# Fitting a helical minibinder to a cyclic nucleotide-binding domain-containing protein

A surface that mixes oily and charged groups makes conflicting demands on a binder. Nonpolar side chains gain from being covered, whereas polar groups pay for leaving water unless they find a new partner. The site considered here, on a cyclic nucleotide-binding domain-containing protein, posed this problem: aromatic and aliphatic side chains lay among acidic, basic and amide groups, mostly on loops.

Target sequence: MGYEAINLIDKFARIDAQWSPRVVAEMNDVQFKLAKIEGEFIWHRHDDTDEVFIVIEGRLVLEFRDGRVELGSGEMFVVPRGVEHRPIADGECRIMLVEPRGVVNTGDAGGDRTAPNDLWV

Starting binder sequence: SEKMKKLAKRAGMLSFLLAKIDDEAYEAAFRLLAVIVNKESKEELKEAARELYEALKEFIEKYNVEKDPDIYEFIQESLEMIEEVIES

The two are predicted to dock like this:
């Protein structure tokens, strides 16, 4: 039985666009995605799901309406569902996102469920 | 070009925002990003831009996006950038 590690450095090298999350692994209904991000994002929230930010390389600020958390390499934070936040990266930051698969079209036969609607790398 | 880099970044940010909200708008944003990154034809770029434009207009109506000023402004700015591509 063969076991192979997923090398995140190799995976980041294949990501050629910023703000374009790429799935590298799944566990049950949870996806592990890599992204390169830079600059200020907009205020937003996810009402139904928690979202994990893990900084692989760089520095990330997660702004909240009532505070902020700064993350460097090797640090992580879980944004609870319903909490408005804004990611800010001063320089390119390499992150991992951990969150449920976005399967909003579950239940219908065939259709969108069979088409790839997420990017693997 | 700098114009295409800005458009690609915007398309990525749209797909990043929409991934958990609306499949059709997400897929349209992702398709525009893919067309830019893969350096496909100008005809394909315009077609992807038109599709995203229409998907964002529908998204605004479907979710009453006007009630969220931050998202609404971001979508309106995006529509302006995309419209320039369609008309070029």
């Amino acid at each position: 039985m063969g076991y192979e590690a997923i090398n995140l450095i190799d995976k980041f090298a294949r990501i050629d666009a910023q703000w374009s999350p790429r799935v590298v692994a799944e566990m049950n209904d949870v996806q592990f995605k890599l992204a390169k991000i830079e600059g200020e994002f907009i205020w937003h929230r996810h009402d139904d799901t928690d979202e994990v930010f893990i900084v692989i390389e760089g520095r990330l600020v997660l702004e909240f309406r009532d505070g902020r958390v700064e993350l460097g390499s090797g640090e992580m934070f879980v944004v609870p569902r319903g909490v408005e936040h804004r990611p800010i990266a001063d320089g390119e930051c390499r992150i991992m996102l951990v969150e449920p698969r976005g399967v909003v079209n579950t239940g219908d036969a065939g259709g969108d469920r069979t088409a790839p609607n997420d990017l693997w790398v | 070009s700098e114009k295409m880099k800005k458009l690609a970044k915007r398309a990525g940010m749209l797909s990043f925002l929409l991934a958990k909200i609306d499949d059709e708008a997400y897929e349209a944003a992702f398709r525009l990003l893919a067309v830019i990154v893969n350096k496909e034809s100008k005809e394909e770029l315009k077609e992807a831009a038109r599709e995203l434009y229409e998907a964002l207009k529908e998204f605004i109506e479907k979710y009453n996006v006007e009630k969220d000023p931050d998202i609404y402004e971001f979508i309106q700015e995006s529509l302006e950038m995309i419209e320039e591509v369609i008309e070029s």

All structures were generated by a model, and all effects on binding were predicted from those structures, with nothing measured experimentally.

In the 88-residue starting binder, helix 1 lay against target W19 and F41, helix 2 reached target N117 and L119, and helix 4 met target I42 and W43. Each mutant was made from, and compared with, the best design up to that point, called the parent. All mutations were in the binder.

## 1. F74Q

The F74Q mutant was predicted to bind far more loosely than the parent. F74, on helix 4, had rested against target I42, and with glutamine there the binder could not be placed reliably on the target. A polar amide is a poor partner for isoleucine, so the loss of nonpolar surface was a plausible cause, although the ring may also have supported the binder's own fold. F74 was kept.

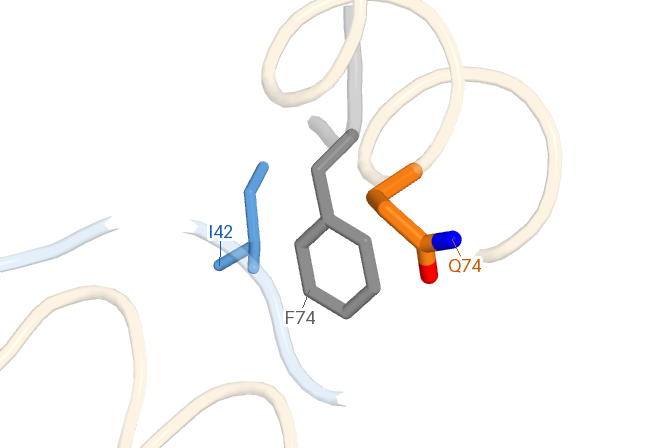
The F74Q mutation beside target I42, with the old side chain in gray, the new one in orange and target residues in blue. Dashes in these pictures mark polar contacts in a single prediction; a bond that most other predictions lack is treated as absent in the text.

## 2. M13Q

M13Q was computed to be neutral for binding. Methionine at this helix 1 position lay against the rings of target W19 and F41, and glutamine, similar in length and flexibility, reached the same rings. Elsewhere, binder L33 gained a contact with target A17. The more polar side chain offered no net advantage, and the parent was retained.

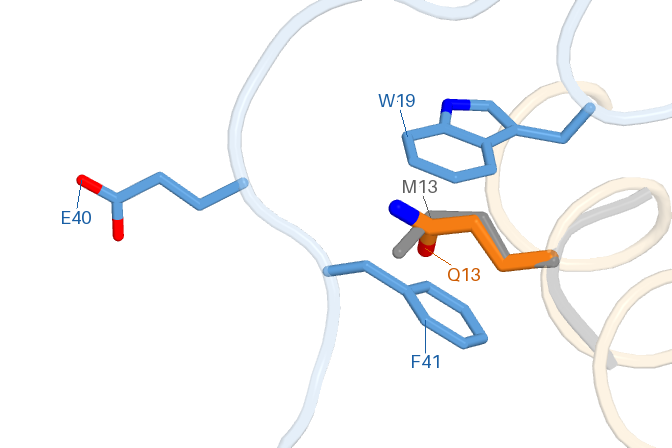
The M13Q mutation with target W19, E40 and F41.

## 3. Y26F

Y26F was a predicted improvement. The tyrosine, on helix 2, had leaned on target N117 and formed a hydrogen bond to its backbone. Phenylalanine gave up that bond and settled against target L119, while binder L33 came into contact with target A17. In this background, a nonpolar contact apparently compensated for the lost hydrogen bond. The mutant became the parent.

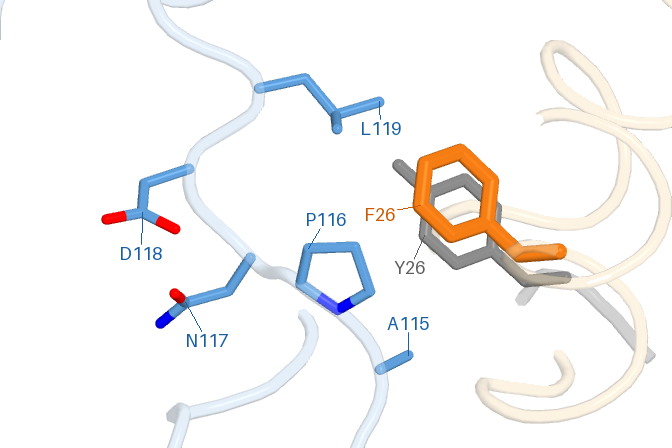
The Y26F mutation beside target residues A115 to L119.

## 4. S15G, E27L and D68I

With S15G, E27L and D68I together, the binder was expected to hold the target much more weakly. The original residues had only grazed the target: S15 on helix 1 at target W19, E27 on helix 2 at target P116, and D68 in a loop at target R45. Yet the mutant yielded no dependable model of the complex.

Such marginal contacts did not explain so large a loss. Glycine can destabilize a helix, and replacing acids with oily residues can disturb a protein's surface, but no single mutation could be blamed. All three were discarded.

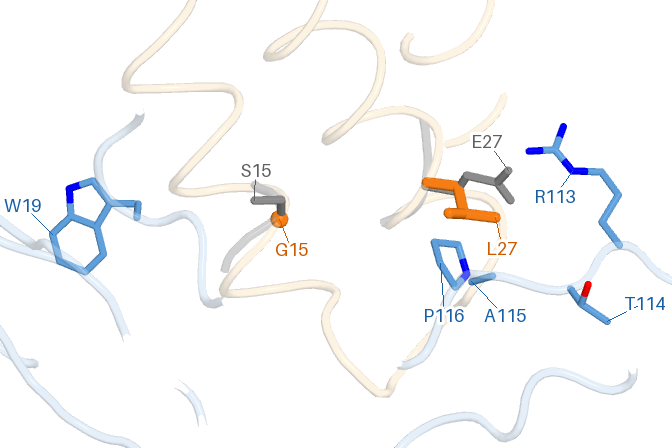
E27L and S15G, with the mutant laid onto the parent's pose, near target W19 and R113 to P116.

## 5. F30A

F30A was predicted to stabilize binding. The helix 2 phenylalanine had pressed against target L119, which alanine only brushed. However, binder K20 gained a hydrogen bond to target T49, and binder D23 moved against target N117 and hydrogen-bonded to it. Removing the bulky ring may have let neighboring parts of the binder sit more favorably. F30A was carried forward.

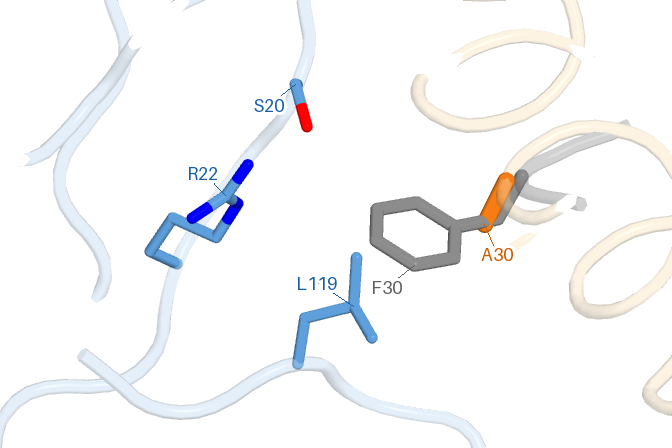
The F30A mutation with target S20, R22 and L119.

## 6. M13Q

Made in the parent that now carried Y26F and F30A, M13Q was a predicted setback. Glutamine again reached target W19 and F41, but a hydrogen bond from the backbone of binder K67 to target R45 disappeared. The local contacts did not reveal why a previously neutral mutation now carried a cost. Methionine, never bettered by glutamine against these rings, stayed in place.

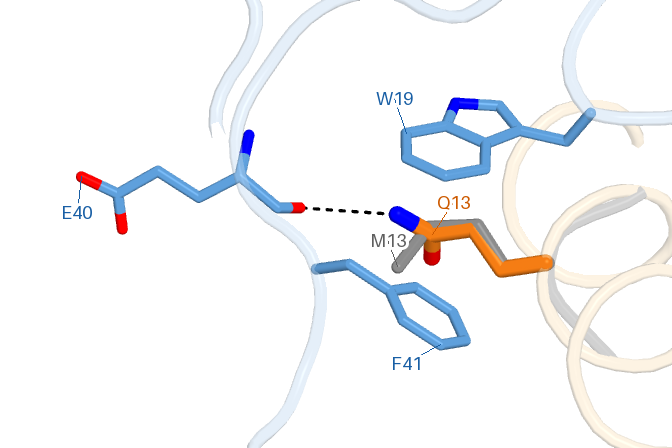
The M13Q mutation near target W19, E40 and F41.

## 7. F16M

The F16M mutant bound more loosely than the parent in the predictions. F16 projected from helix 1 into a nonpolar group formed by target W19, P21, F41 and L97. Methionine kept the other partners but lost L97. Hydrogen bonds from binder S15 to the target W19 backbone, and from the binder K67 backbone to target R45, also vanished. A broad, rigid ring probably filled this space better than a narrow, flexible chain, and F16 was retained.

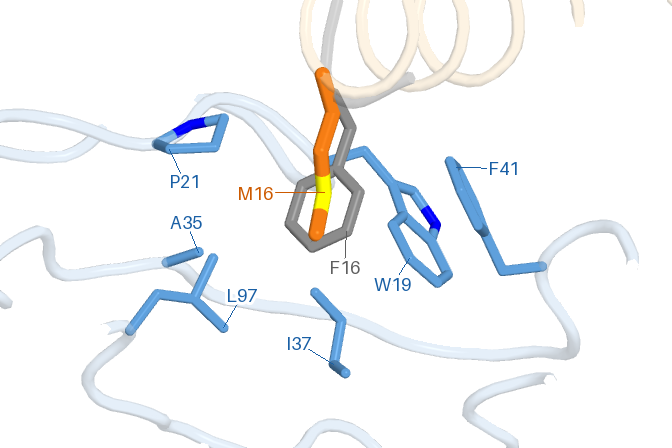
The F16M mutation among target W19, P21, A35, I37, F41 and L97.

## 8. L17I

L17I was computed to destabilize binding. Leucine, on helix 1, touched target F41, I42 and H44, whereas isoleucine no longer reached I42. The two side chains are isomers, but isoleucine branches closer to the backbone and is somewhat less favorable in a helix. The result suggested that shape mattered here as well as hydrophobicity. Leucine was kept.

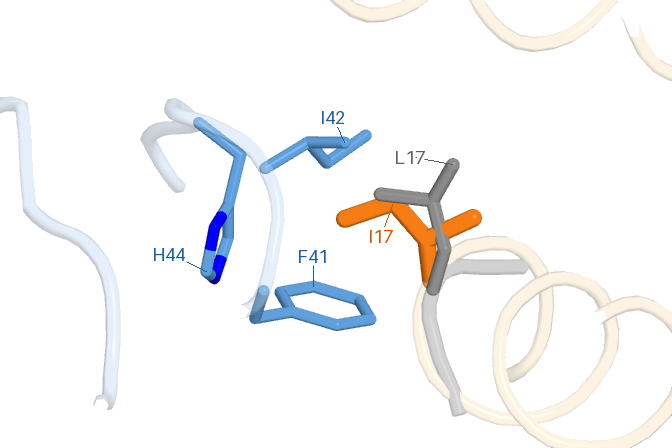
The L17I mutation with target F41, I42 and H44.

## 9. D70Y

D70Y came out as a setback for predicted binding. The aspartate on helix 4 lay against target W43 and formed a salt bridge with target R65, although it also sat near the like charge of target E84. Tyrosine removed that repulsion and made contact with both W43 and R65, but could not form the salt bridge. The ion pair was apparently worth more than these gains, and D70 remained.

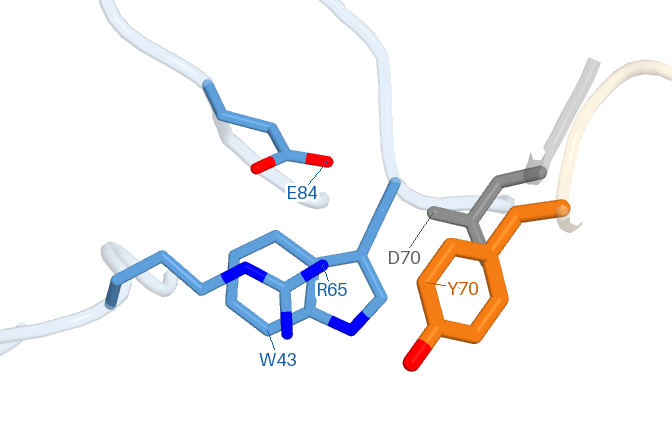
The D70Y mutation with target W43, R65 and E84.

## 10. L17I, K20Y and F74M

The mutant combining L17I, K20Y and F74M was predicted to bind far more loosely. Isoleucine 17 again missed target I42, while methionine 74 preserved its contact with that residue. K20, in the loop after helix 1, had formed a hydrogen bond with target T49 and a salt bridge with target E99. Tyrosine lay against target H46 and E99 and hydrogen-bonded to the latter, but supplied no positive charge. Binder S15 also lost its hydrogen bond to target W19, and binder D23 lost its hold on target N117.

L17I had been unfavorable alone, and the missing salt bridge may have added to the loss, but the contributions could not be separated. The parent was unchanged.

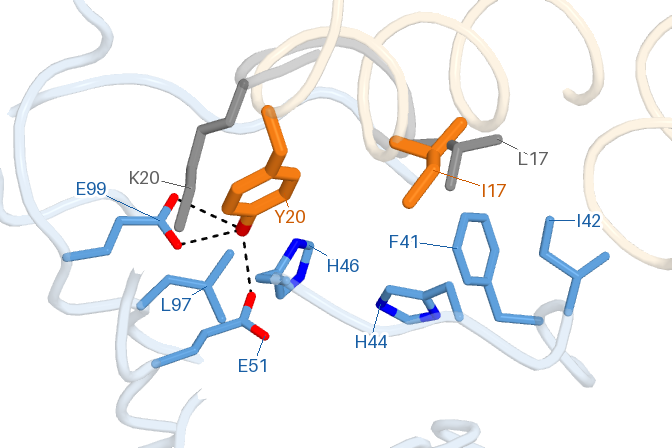
K20Y and L17I with target F41, I42, H44, H46 and E99.

## 11. K9R, S15T and D23G

Together, K9R, S15T and D23G were stabilizing for binding in the model. On helix 1, arginine 9 kept the lysine's hydrogen bond to the target E38 backbone and also lay against target W19. Threonine 15 gave up the serine's hydrogen bond to the W19 backbone and only skimmed target W19, S20 and P21. On helix 2, glycine 23 surrendered the aspartate's hydrogen bond and close contact with target N117. The binder K67 backbone also lost its bond to target R45.

The gain therefore came despite lost hydrogen bonds. Arginine's flat, charged end often pairs well with tryptophan, which offered one explanation, but K9R was not tested alone. All three mutations entered the new parent.

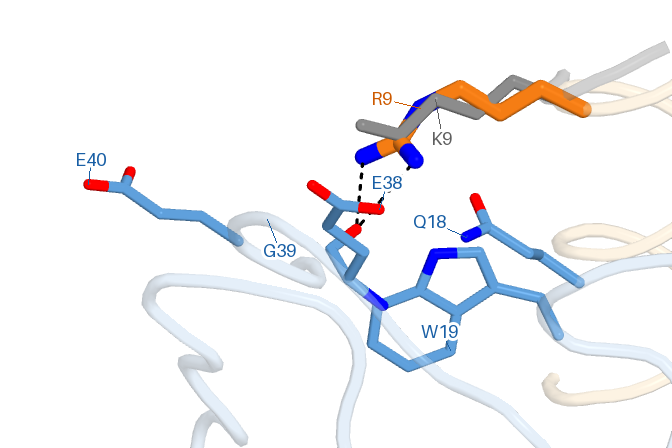
The K9R mutation with target Q18, W19, E38, G39 and E40.

## 12. K3M, F26Y and L33V

K3M, F26Y and L33V amounted to a neutral change in predicted binding. Position 3, on helix 1, made no persistent target contact as lysine or methionine. On helix 2, F26 now rested against target N117 and D118, and tyrosine kept those contacts while adding hydrogen bonds to the backbone of target N117 and L119. Valine 33, shorter than leucine, reduced the contact with target A17 to a light touch, and binder E27 moved against target N117. Gains and losses may have cancelled, or each may have been small. None of the mutations was adopted.

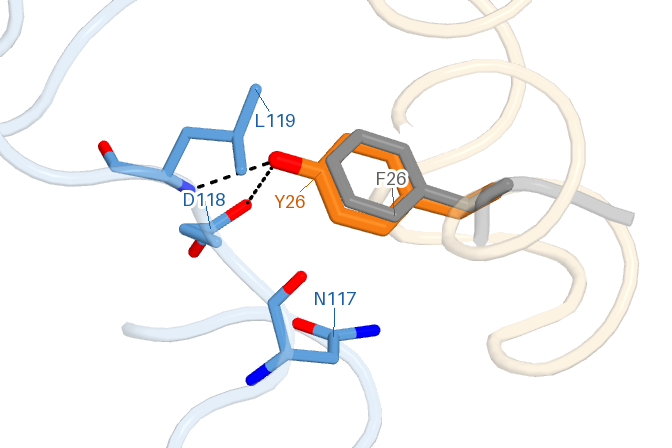
The F26Y mutation with target N117, D118 and L119.

## 13. A19P

The A19P mutant was expected to bind about as well as the parent. At the end of helix 1, the alanine backbone had hydrogen-bonded to target N117. With proline, the main chain bonded to the backbone of target V103 instead, and binder K20 gained a bond to the target P100 backbone. Proline often disrupts helices, but was perhaps tolerated because this one was already ending. Alanine was retained.

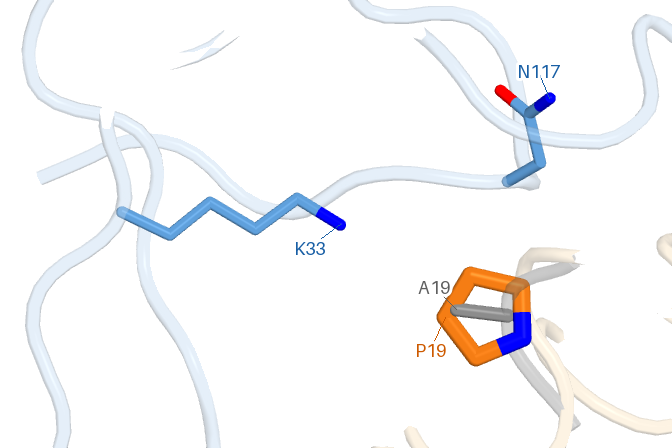
The A19P mutation near target K33 and N117.

## 14. A19M, I21M and V37A

The combination of A19M, I21M and V37A was predicted to be destabilizing. Methionine 19 reached target P21 and K33, but the backbone hydrogen bond to target N117 was gone. Loop position 21 had no lasting target contact before or after. Shortening V37 on helix 2 removed its contact with target D16, and binder R9 drew away from target W19. The new methionine contacts seemingly failed to offset these losses, although the responsible mutation was not identified. The mutant was set aside.

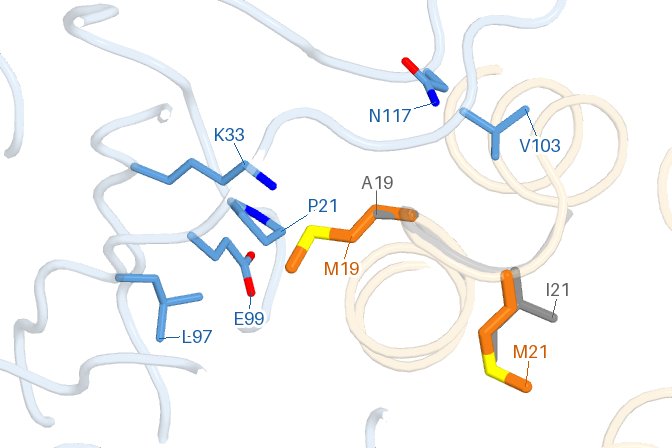
A19M and I21M with target P21, K33, L97, E99, V103 and N117.

## 15. A30M

A30M was a computed setback. In the current parent, alanine 30 already sat against target L119. Methionine touched the same residue and found no new partner, while binder F26 lost contact with target D118. Since phenylalanine had also fared worse than alanine here, bulk at this position probably interfered with the seating of helix 2. A30 was kept.

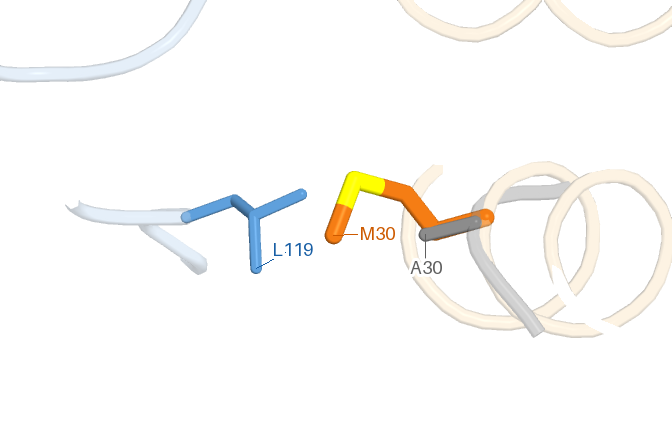
The A30M mutation beside target L119.

## 16. F26L

The F26L mutant was modelled as binding more loosely than the parent. Leucine stayed against target N117 but fell short of target D118, and binder R9 lost its contact with target W19. A new salt bridge between binder E24 and target R113 did not rescue the mutant. A flat aromatic ring appeared to cover this loop better than a smaller, branched side chain, so F26 remained.

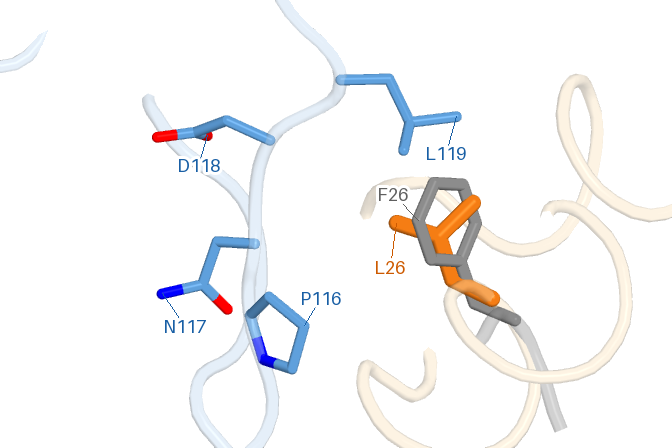
The F26L mutation with target residues P116 to L119.

## 17. F26Y

On its own, F26Y was predicted to be neutral for binding. Tyrosine preserved the ring contacts with target N117 and D118 and added a hydrogen bond to the target L119 backbone. That bond may only have repaid the cost of removing the hydroxyl from water. The earlier advantage of phenylalanine thus seemed to depend on the surrounding sequence. With nothing gained, the parent was retained.

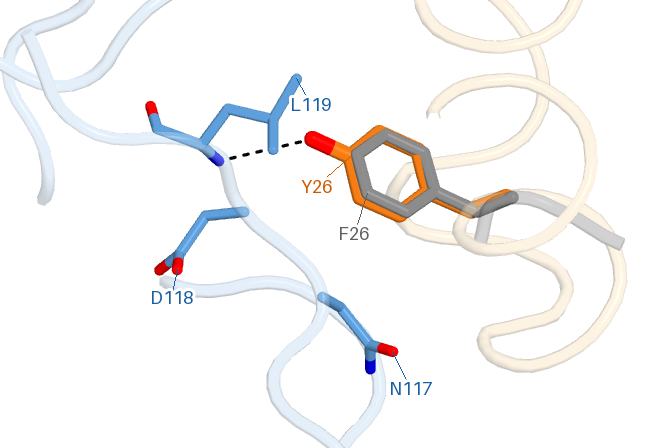
The F26Y mutation beside target N117, D118 and L119.

## 18. E24D

E24D was a neutral change according to the predictions. The glutamate on helix 2 had no consistent target partner, and aspartate only brushed target N105 and R113. Shortening a peripheral side chain while keeping its charge would be expected to matter little. The mutation was not carried forward.

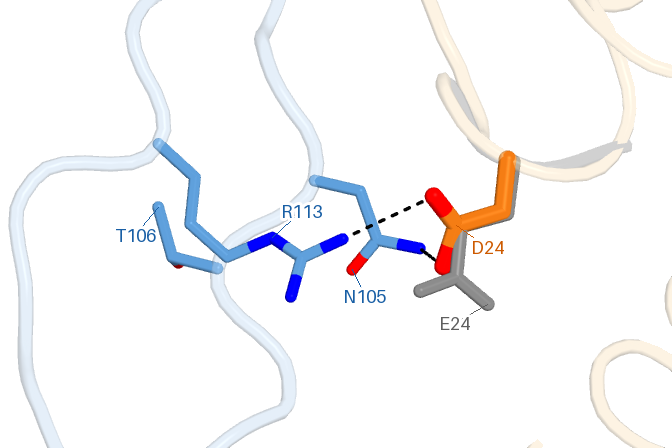
The E24D mutation near target N105, T106 and R113.

## The resulting design and what the target favored

The best design was mutant 11, which carried K9R, S15T, D23G, Y26F and F30A. It was predicted to bind far better than the starting design, and its interface was modelled with confidence.

Final binder sequence: SEKMKKLARRAGMLTFLLAKIDGEAFEAAARLLAVIVNKESKEELKEAARELYEALKEFIEKYNVEKDPDIYEFIQESLEMIEEVIES

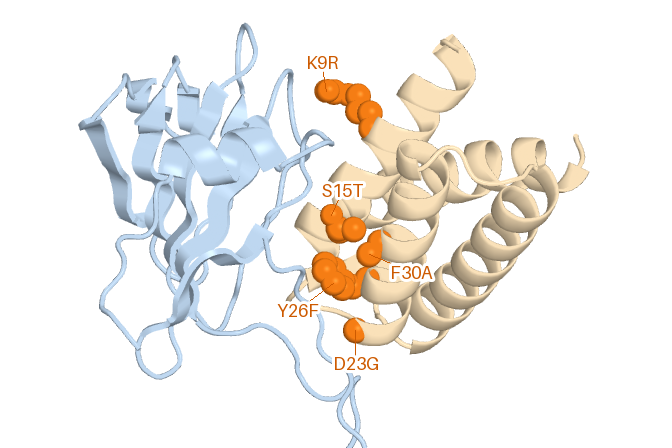
The final complex, with the target in pale blue, the binder in pale orange and side chains that differ from the start as orange spheres.

The predictions favored well-fitted nonpolar side chains at the center of the interface. On helix 1, these were methionine 13 against target W19 and F41, phenylalanine 16 reaching target L97, and leucine 17 spanning target F41, I42 and H44. Phenylalanine 74 on helix 4 also covered target I42. Helix 2 did best with an aromatic ring at position 26, against target N117 and D118, and a small residue at position 30, beside target L119.

Around this center, the predictions favored aspartate 70 opposite target R65. The best design also held lysine 20 against target E99 and T49, and arginine 9 against target W19 and the E38 backbone, although neither position was varied alone.

The changes to avoid, on the same computed evidence, were glutamine at 13 or 74, methionine at 16, isoleucine at 17, leucine at 26, bulk at 30, and loss of the salt bridge at 70. An added hydrogen bond or ion pair did not reliably improve predicted binding, and close fit of the side chains appeared to be the better guide.